# An antibody Fv against a Pseudomonadota AMP-binding enzyme

Our target is an AMP-binding enzyme from Pseudomonadota: MFISGGENVYPAEIEAVVAGIAGVKEAATVGVADERWGEVGHLFWVAHPGASVACRHSGSSSRNLARYKTPKHFSRIDALPRNGAGKVLKIFLREMAATETVSE

Our starting Fv, with its heavy chain (HC) and light chain (LC) each numbered sequentially: VH: QVQLQESGPGLVKPSQTLSLSCTVSGGSISSSADSLSWIRQYPGKGLEWIGYIVGGGRILYNPSLKSRITISQHTSENQFSLKLNSVTVADTAVYYCARLSAPSLSDPKSFIWGQGTMVTVSS VL: QSVLTQPPSASGSPGQSVTISCTGTSSDIGDDDYFSWYQHHPGKAPKLIISEESERLSGVPDRFSGSKSGNTASLTVSGLQAEDEAEYYCSSTNDSGIEVFGGGTKLTVL

Predicted starting complex, target first:
Amino acid sequence: MFISGGENVYPAEIEAVVAGIAGVKEAATVGVADERWGEVGHLFWVAHPGASVACRHSGSSSRNLARYKTPKHFSRIDALPRNGAGKVLKIFLREMAATETVSE
Amino acid sequence: QVQLQESGPGLVKPSQTLSLSCTVSGGSISSSADSLSWIRQYPGKGLEWIGYIVGGGRILYNPSLKSRITISQHTSENQFSLKLNSVTVADTAVYYCARLSAPSLSDPKSFIWGQGTMVTVSS
Amino acid sequence: QSVLTQPPSASGSPGQSVTISCTGTSSDIGDDDYFSWYQHHPGKAPKLIISEESERLSGVPDRFSGSKSGNTASLTVSGLQAEDEAEYYCSSTNDSGIEVFGGGTKLTVL
Repeated sequence: MFISGGENVYPAEIEAVVAGIAGVKEAATVGVADERWGEVGHLFWVAHPGASVACRHSGSSSRNLARYKTPKHFSRIDALPRNGAGKVLKIFLREMAATETVSE
Repeated sequence: QVQLQESGPGLVKPSQTLSLSCTVSGGSISSSADSLSWIRQYPGKGLEWIGYIVGGGRILYNPSLKSRITISQHTSENQFSLKLNSVTVADTAVYYCARLSAPSLSDPKSFIWGQGTMVTVSS
Repeated sequence: QSVLTQPPSASGSPGQSVTISCTGTSSDIGDDDYFSWYQHHPGKAPKLIISEESERLSGVPDRFSGSKSGNTASLTVSGLQAEDEAEYYCSSTNDSGIEVFGGGTKLTVL
């Protein structure tokens, strides 16, 4: 859970919506610092082999999510960083997001 | 069939560096997709996680060991390695390597551990 | 250091059910409350059998089930069989990515 504009945002709700997008194999969302909102969502997604769909271009997130829940940042990656039990290591996703935010 | 095999010395003297390697067979290591881990089991005690290398070359070490550990990936040799500096008798354990491979997390074969190698630290 | 507490042993007769507990603190468990269970027969590689508290990996018999209540995970083995005799470890990963294991439970089939 993170807080965006004073509202609770639950990564699992975002991830459930995004998992329904054609070409998305899996996704994970982390909260990242934002000057305006306190925190906003940064979504990392993995494509099915051969897929070229960008999550943001599908529009599916706006159909099924309130605007304040919609991630502000999207990154495609080859695989989610996971431990030996299969848990997504969100500490590494937050590091990736911090690097991209500074560069942009 | 993917298999993992630990190799290295079974006996190491105190203050020396323990060096182990893990060879992957029946498949290739993906530097972007695989999670590669070292875990150890003390005699008569539970398991202790040592560290990971995860996709993109990111590394996390157990804080209790961080000052003494180096984990490296040797993709061209289909291996990854552990070095543990300045060992004491407390480092005596069975050392395991483990691999999580994409793409299927529901497939038990995506979660593979080696059979382990006993390392004794003794004079 | 691990603070996942398991009983050191458990036992049951063939056909019975046995439940193994694993209790942690909120500092050992991340926001996602993620517990996993490993089965380890001596001389063999450890095997992940339950992930995400209750999700059996494919090929794991359905007599193995996992659950969680608060900071306590439970592994239940129903219809106990001789091959279930093994060591069982729980694990969790905190928000910093630090993985911890329980001390292990030796399950004996009588």

Every structure and effect here is a computed prediction, with no experiment to confirm it.

## Around the target's Arg82 and Asn83

We begin with HC Tyr52→Lys + LC Ser96→Arg. The tyrosine rests against the target's Asn83 and Leu89, and the serine grazes its Ile91. This pair is predicted to be highly detrimental to binding. No reliable pose emerges, but trading an aromatic ring for a flexible, charged chain beside a leucine is a plausible cost. We keep the starting design as our template, the best so far.

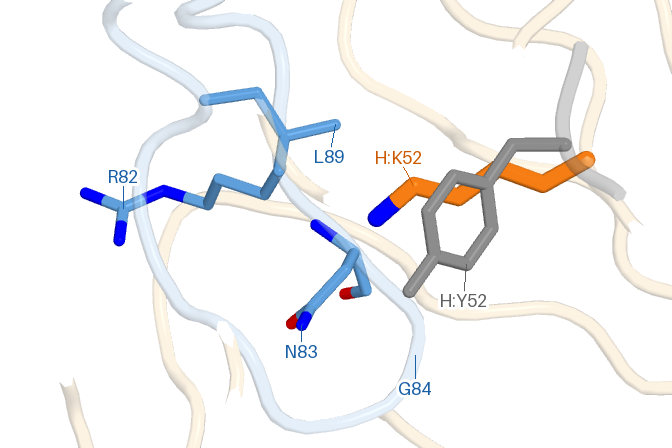
HC Tyr52→Lys laid onto the template's pose near target Arg82, Asn83, Gly84 and Leu89, with the old side chain gray, the new one orange and target residues blue. Here and below, any dashes link polar atoms that lie close in one sampled model; the discussion ignores those that don't recur across predictions.

Next comes HC Ser37→Leu + LC Ser51→Trp, at serines that just reach the target's Gly84 and Ala85, respectively. The predicted interaction suffers badly. Again we have no trustworthy pose; either bulky replacement may crowd this target loop.

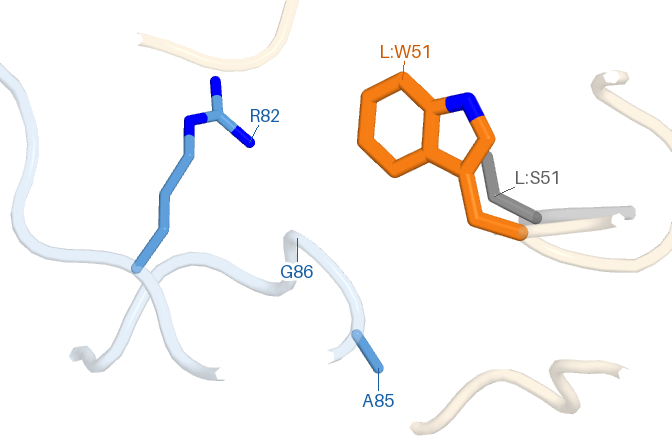
LC Ser51→Trp near target Arg82, Ala85 and Gly86.

Now take HC Val54→Met + HC Leu105→Asp. The valine packs against the target's Pro81 and Phe92, the leucine against its Arg82. Predicted binding goes down. Met54 keeps valine's partners and adds Arg82 and Leu89, while Asp105 sits against the target's Pro49 instead of Arg82. So an acid offered near an arginine need not pair with it, and the lost leucine packing may outweigh methionine's reach.

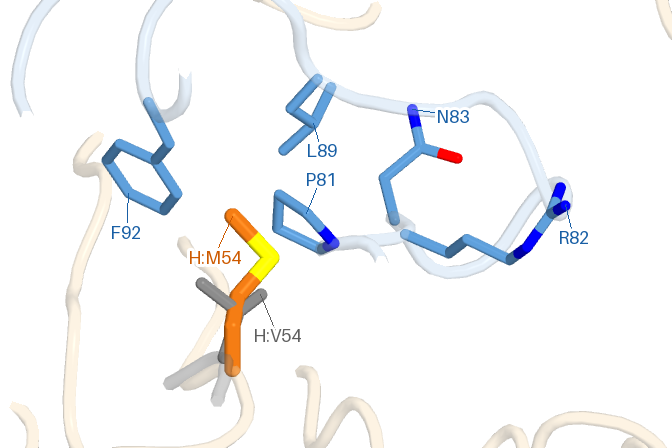
HC Val54→Met among target Pro81, Arg82, Asn83, Leu89 and Phe92.

## The rim and center of the site

In HC Ala33→Arg + LC Asp32→Tyr, the alanine only brushes the target's Ala79, and the aspartate its Lys87 and Lys90. Modelled affinity improves. Arg33 packs against Ala79, next to the target's acidic Asp78, while Tyr32 makes no lasting contact. Elsewhere, LC Tyr34 gains packing on the target's Ala85, and the LC Asn94 backbone bonds to its Lys87. Arginine's reach may help, or the light-chain loop may settle better. Both substitutions enter the template.

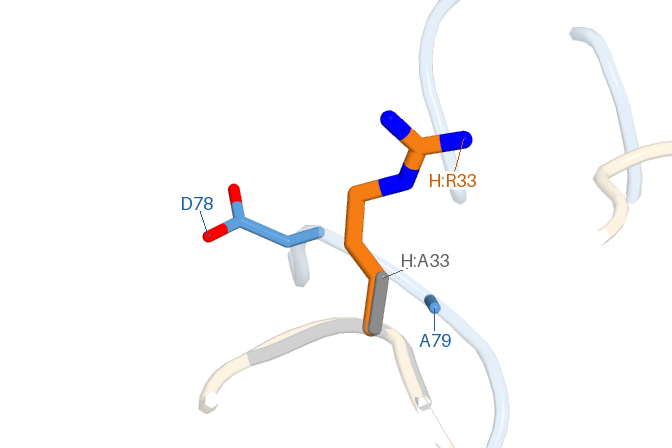
HC Ala33→Arg beside target Asp78 and Ala79.

We turn to LC Thr93→Ser + LC Ser96→Tyr. Thr93 hydrogen-bonds to the target's Asn83 and holds its Lys87 through packing and a backbone bond; Ser96 skims its Ile91. The pair is predicted to be neutral for binding. Ser93 keeps those contacts except the backbone bond, and Tyr96 packs on Ile91. Small gains and losses may cancel, and the template stays.

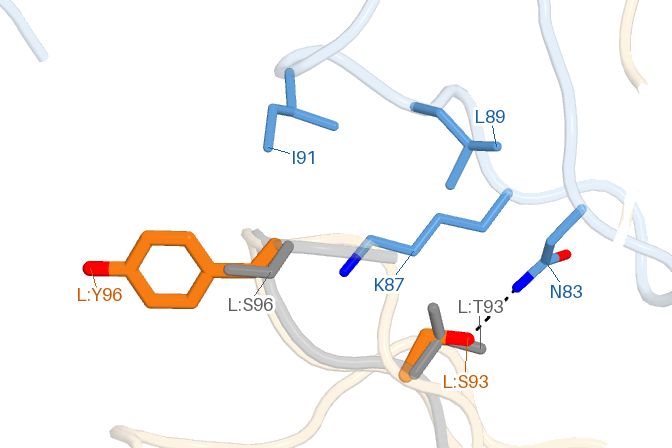
LC Thr93→Ser + LC Ser96→Tyr with target Asn83, Lys87, Leu89 and Ile91.

Consider HC Ser35→Arg + HC Ser37→Gln. Ser35 hydrogen-bonds to the backbone of the target's Arg82, and Ser37 lies at the edge of contact with Gly84. The computed interaction suffers severely, leaving no dependable pose. A serine that reaches the target's backbone probably has little room to spare, and both replacements are much longer.

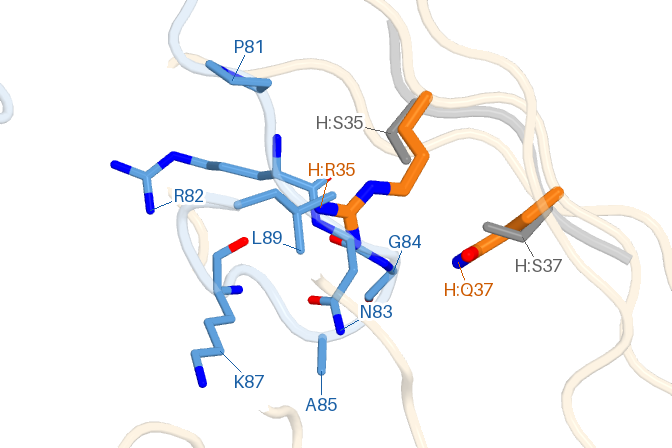
HC Ser35→Arg + HC Ser37→Gln laid onto the template's pose, near target Pro81 through Ala85, Lys87 and Leu89.

## The Asp78 and Phe92 flanks

With HC Gly56→Tyr + HC Ala102→Gln, we change residues that have no steady hold on the target. Predicted binding goes up. Tyr56 hydrogen-bonds to the backbone of the target's Asp78 and packs on its Met96. Gln102 packs against the target's Ala79 and Arg82, bonding to Arg82 and to the Leu80 backbone. Exposed loop backbone offers partners for a hydroxyl or an amide, so both may contribute. We carry both forward.

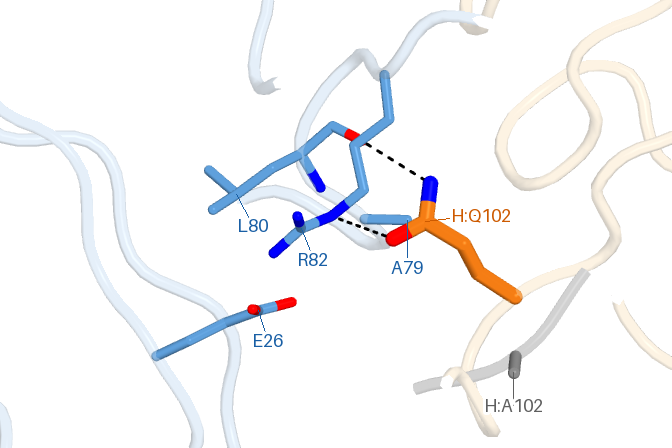
HC Ala102→Gln near target Glu26, Ala79, Leu80 and Arg82.

The next trial is HC Ser32→Asn + HC Arg58→Met. The serine packs against and hydrogen-bonds to the target's Asp78; the arginine lies on its Phe92 and forms a salt bridge with Glu95. Predicted affinity is maintained. Asn32 reproduces serine's contacts, and Met58 packs on Phe92 and Met96. Nonpolar contact with this target helix seems to make up for the salt bridge, but the template is unchanged.

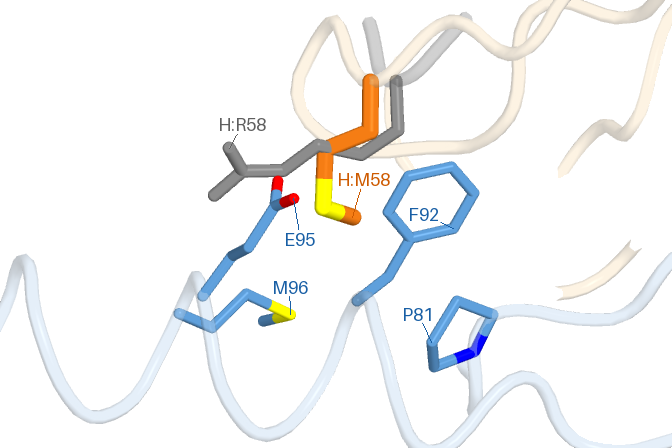
HC Arg58→Met facing target Pro81, Phe92, Glu95 and Met96.

## The light chain and the charged contacts

Now for LC Asn94→Ser + LC Glu99→Asp. Asn94 bonds through its backbone to the target's Lys87, and Glu99 lightly touches Asn83 and Ala85. These substitutions are expected to be neutral for binding. Ser94 preserves the bond, which needs no particular side chain. Asp99 adds a hydrogen bond to Asn83 without evident benefit, and neither is adopted.

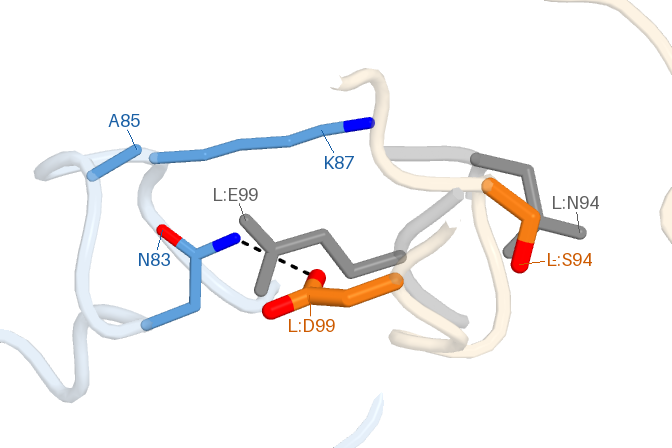
LC Asn94→Ser + LC Glu99→Asp near target Asn83, Ala85 and Lys87.

Then we have LC Tyr34→Val + LC Thr93→Phe. The tyrosine covers the target's Ala85, Gly86 and Lys87 and bonds to the Ala85 backbone; the threonine bonds to Asn83 and Lys87. The modelled interaction suffers. Both replacements merely pack on Lys87, which also loses its salt bridges to LC Asp33 and LC Asp95 and its bond to LC Asn94. Removing the hydroxyls and reshaping these side chains apparently unsettles a whole polar network.

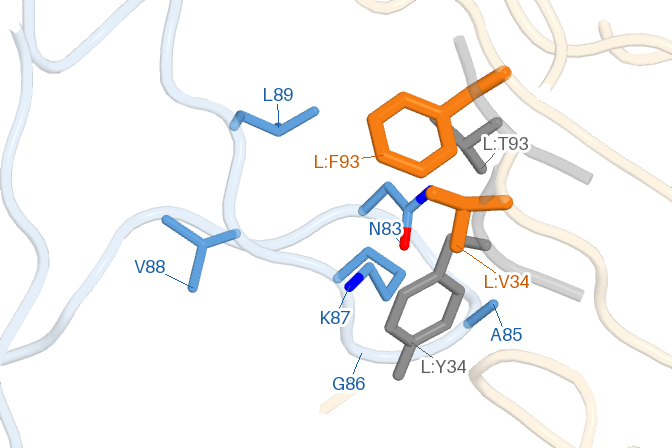
LC Tyr34→Val + LC Thr93→Phe with target Asn83 and Ala85 through Leu89.

HC Arg33→Leu + LC Asp33→Arg alters charges on both chains. In this template, the arginine pairs with the target's Asp78 and packs on Ala79, while the aspartate pairs with its Lys87. Computed binding goes down. HC Leu33 only packs on Asp78, LC Arg33 finds no stable partner, and LC Tyr34 lets go of the target's Ala85. The lost salt bridges are the likely cause, perhaps along with a positive charge brought near Lys87.

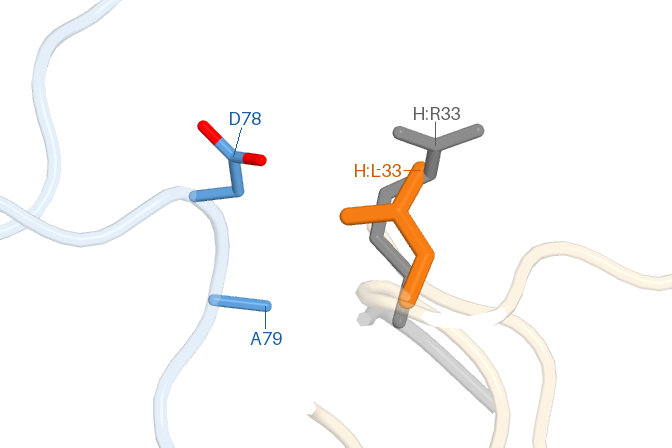
HC Arg33→Leu beside target Asp78 and Ala79.

## The heavy-chain loops

In HC Ser35→Leu + HC Tyr56→Phe, the old residues both bond to the target's backbone, at Arg82 and Asp78 respectively; the tyrosine also touches Met96. Predicted affinity worsens sharply. Leu35 packs on Asn83 and Phe56 stays on Met96, but both bonds vanish. HC Leu100 also loses its packing on Arg82, and HC Gln102 its bond to Leu80. New light-chain contacts with Asn83 and Ala85 suggest a shifted fit that does not repay these losses.

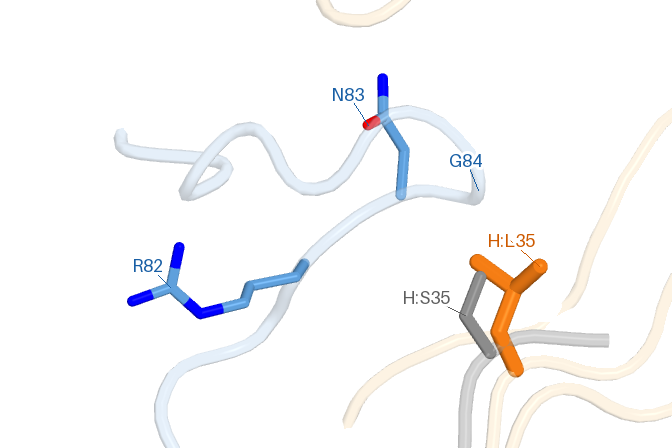
HC Ser35→Leu near target Arg82, Asn83 and Gly84.

Our next pair is HC Arg58→Met + HC Ser101→His. Arg58 still contacts the target's Phe92 and Glu95, while Ser101 has no consistent contact. This combination is predicted to be beneficial for binding. Met58 packs on the target's Pro81, Phe92 and Met96. Nearby, HC Arg33 trades its Ala79 packing for a bond to the Asp78 backbone, and HC Lys109 meets Arg82. Since Met58 brought no net gain alongside Asn32, His101 may act indirectly, though it makes no steady target contact to explain this. Both join the template.

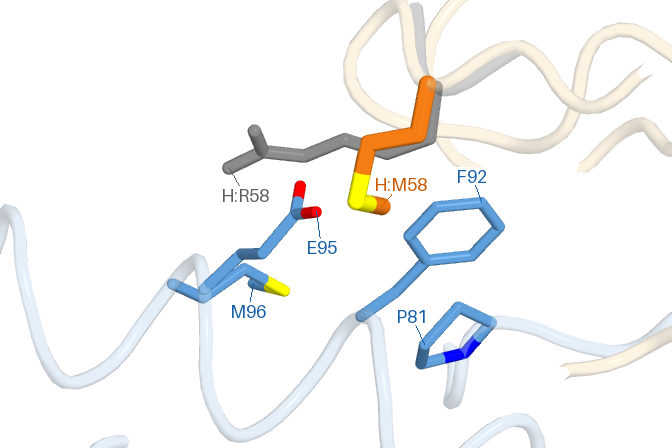
HC Arg58→Met against target Pro81, Phe92, Glu95 and Met96.

Take HC Ile59→Lys + HC Ser104→Pro, where the old residues graze the target's Phe92 and Pro49, respectively. The predicted interaction is essentially unaffected. Lys59 remains marginal at Phe92, Pro104 skims the target's Lys25 and Pro49, and HC Met58 slips off Pro81. These positions seem too peripheral to matter much, and we retain the template.

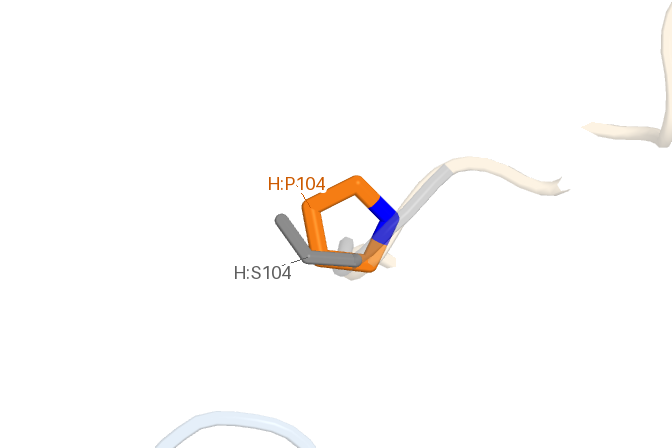
HC Ser104→Pro, with no target residue close enough to draw.

HC Ser32→Asn + LC Asn94→Ser revisits the serine that packs on and bonds to the target's Asp78, and the asparagine whose backbone bonds to Lys87. Expected binding stays put. Both hydrogen bonds survive, although Asn32 does not pack on Asp78 and HC Met58 loses Pro81. Either small polar residue appears adequate at each site, so the template stands.

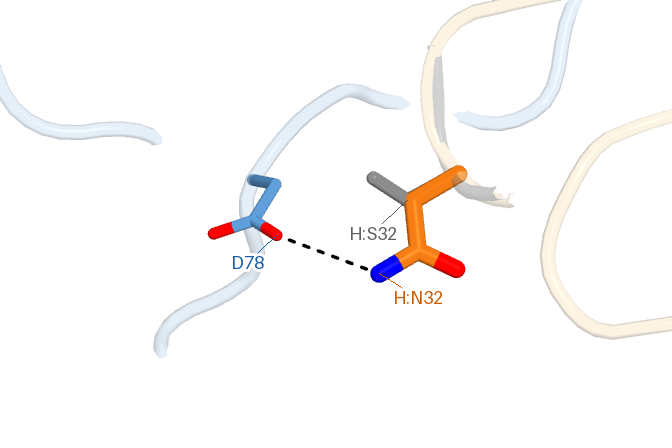
HC Ser32→Asn beside target Asp78.

Now consider HC Ser37→Asn + HC Val54→His. The serine is barely in reach of the target's Gly84, and the valine packs on its Leu89 and Phe92. Modelled affinity worsens greatly, and no credible pose forms. Histidine may suit that nonpolar patch poorly. Every enlargement of Ser37 has also accompanied a large loss, which suggests tight space, though it was never changed alone.

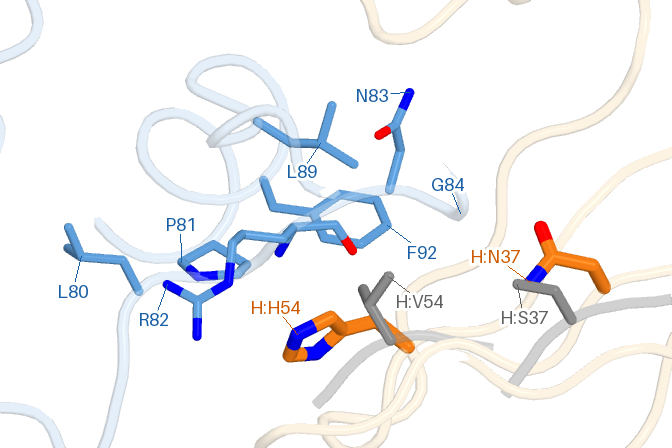
HC Ser37→Asn + HC Val54→His with target Leu80 through Gly84, Leu89 and Phe92.

## What the predictions favor at this interface

The best design carries HC Ala33→Arg + HC Gly56→Tyr + HC Arg58→Met + HC Ser101→His + HC Ala102→Gln + LC Asp32→Tyr. It is predicted to bind far better than the start, with moderate confidence in the modelled interface.

Its sequence is: VH: QVQLQESGPGLVKPSQTLSLSCTVSGGSISSSRDSLSWIRQYPGKGLEWIGYIVGYGMILYNPSLKSRITISQHTSENQFSLKLNSVTVADTAVYYCARLHQPSLSDPKSFIWGQGTMVTVSS VL: QSVLTQPPSASGSPGQSVTISCTGTSSDIGDYDYFSWYQHHPGKAPKLIISEESERLSGVPDRFSGSKSGNTASLTVSGLQAEDEAEYYCSSTNDSGIEVFGGGTKLTVL

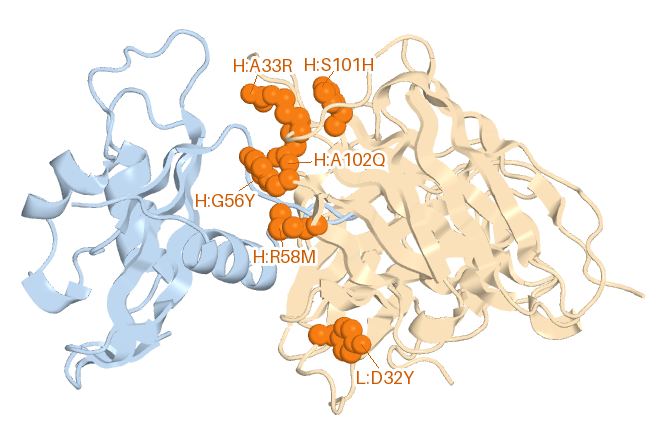
The whole final complex, with the target pale blue, the binder pale orange and side chains that differ from the start as orange spheres.

The predictions favor hydrogen bonds along the target's loop from Asp78 to Lys87, many of them to its backbone. On the HC, that means a small Ser35, Arg33 and Tyr56 reaching Asp78, serine or asparagine at 32, and the Gln102 amide at Leu80 and Arg82. HC Leu100 and Phe111 supply packing along the same loop.

Around the target's Lys87, they favor acidic LC Asp33 and Asp95, the ring and hydroxyl of LC Tyr34, and threonine or serine at LC 93, which bonds to Asn83. The target's nonpolar patch of Pro81, Leu89, Phe92 and Met96 suits HC Tyr52, Val54 and Met58, and the salt bridge to Glu95 appears dispensable.

Because substitutions came in pairs, individual effects remain inferences. Still, the predictions argue against enlarging HC Ser35 or Ser37, putting charged or polar side chains in place of HC Tyr52 or Val54, stripping the hydroxyls that bond to the target loop, and turning a positive charge toward the target's Lys87.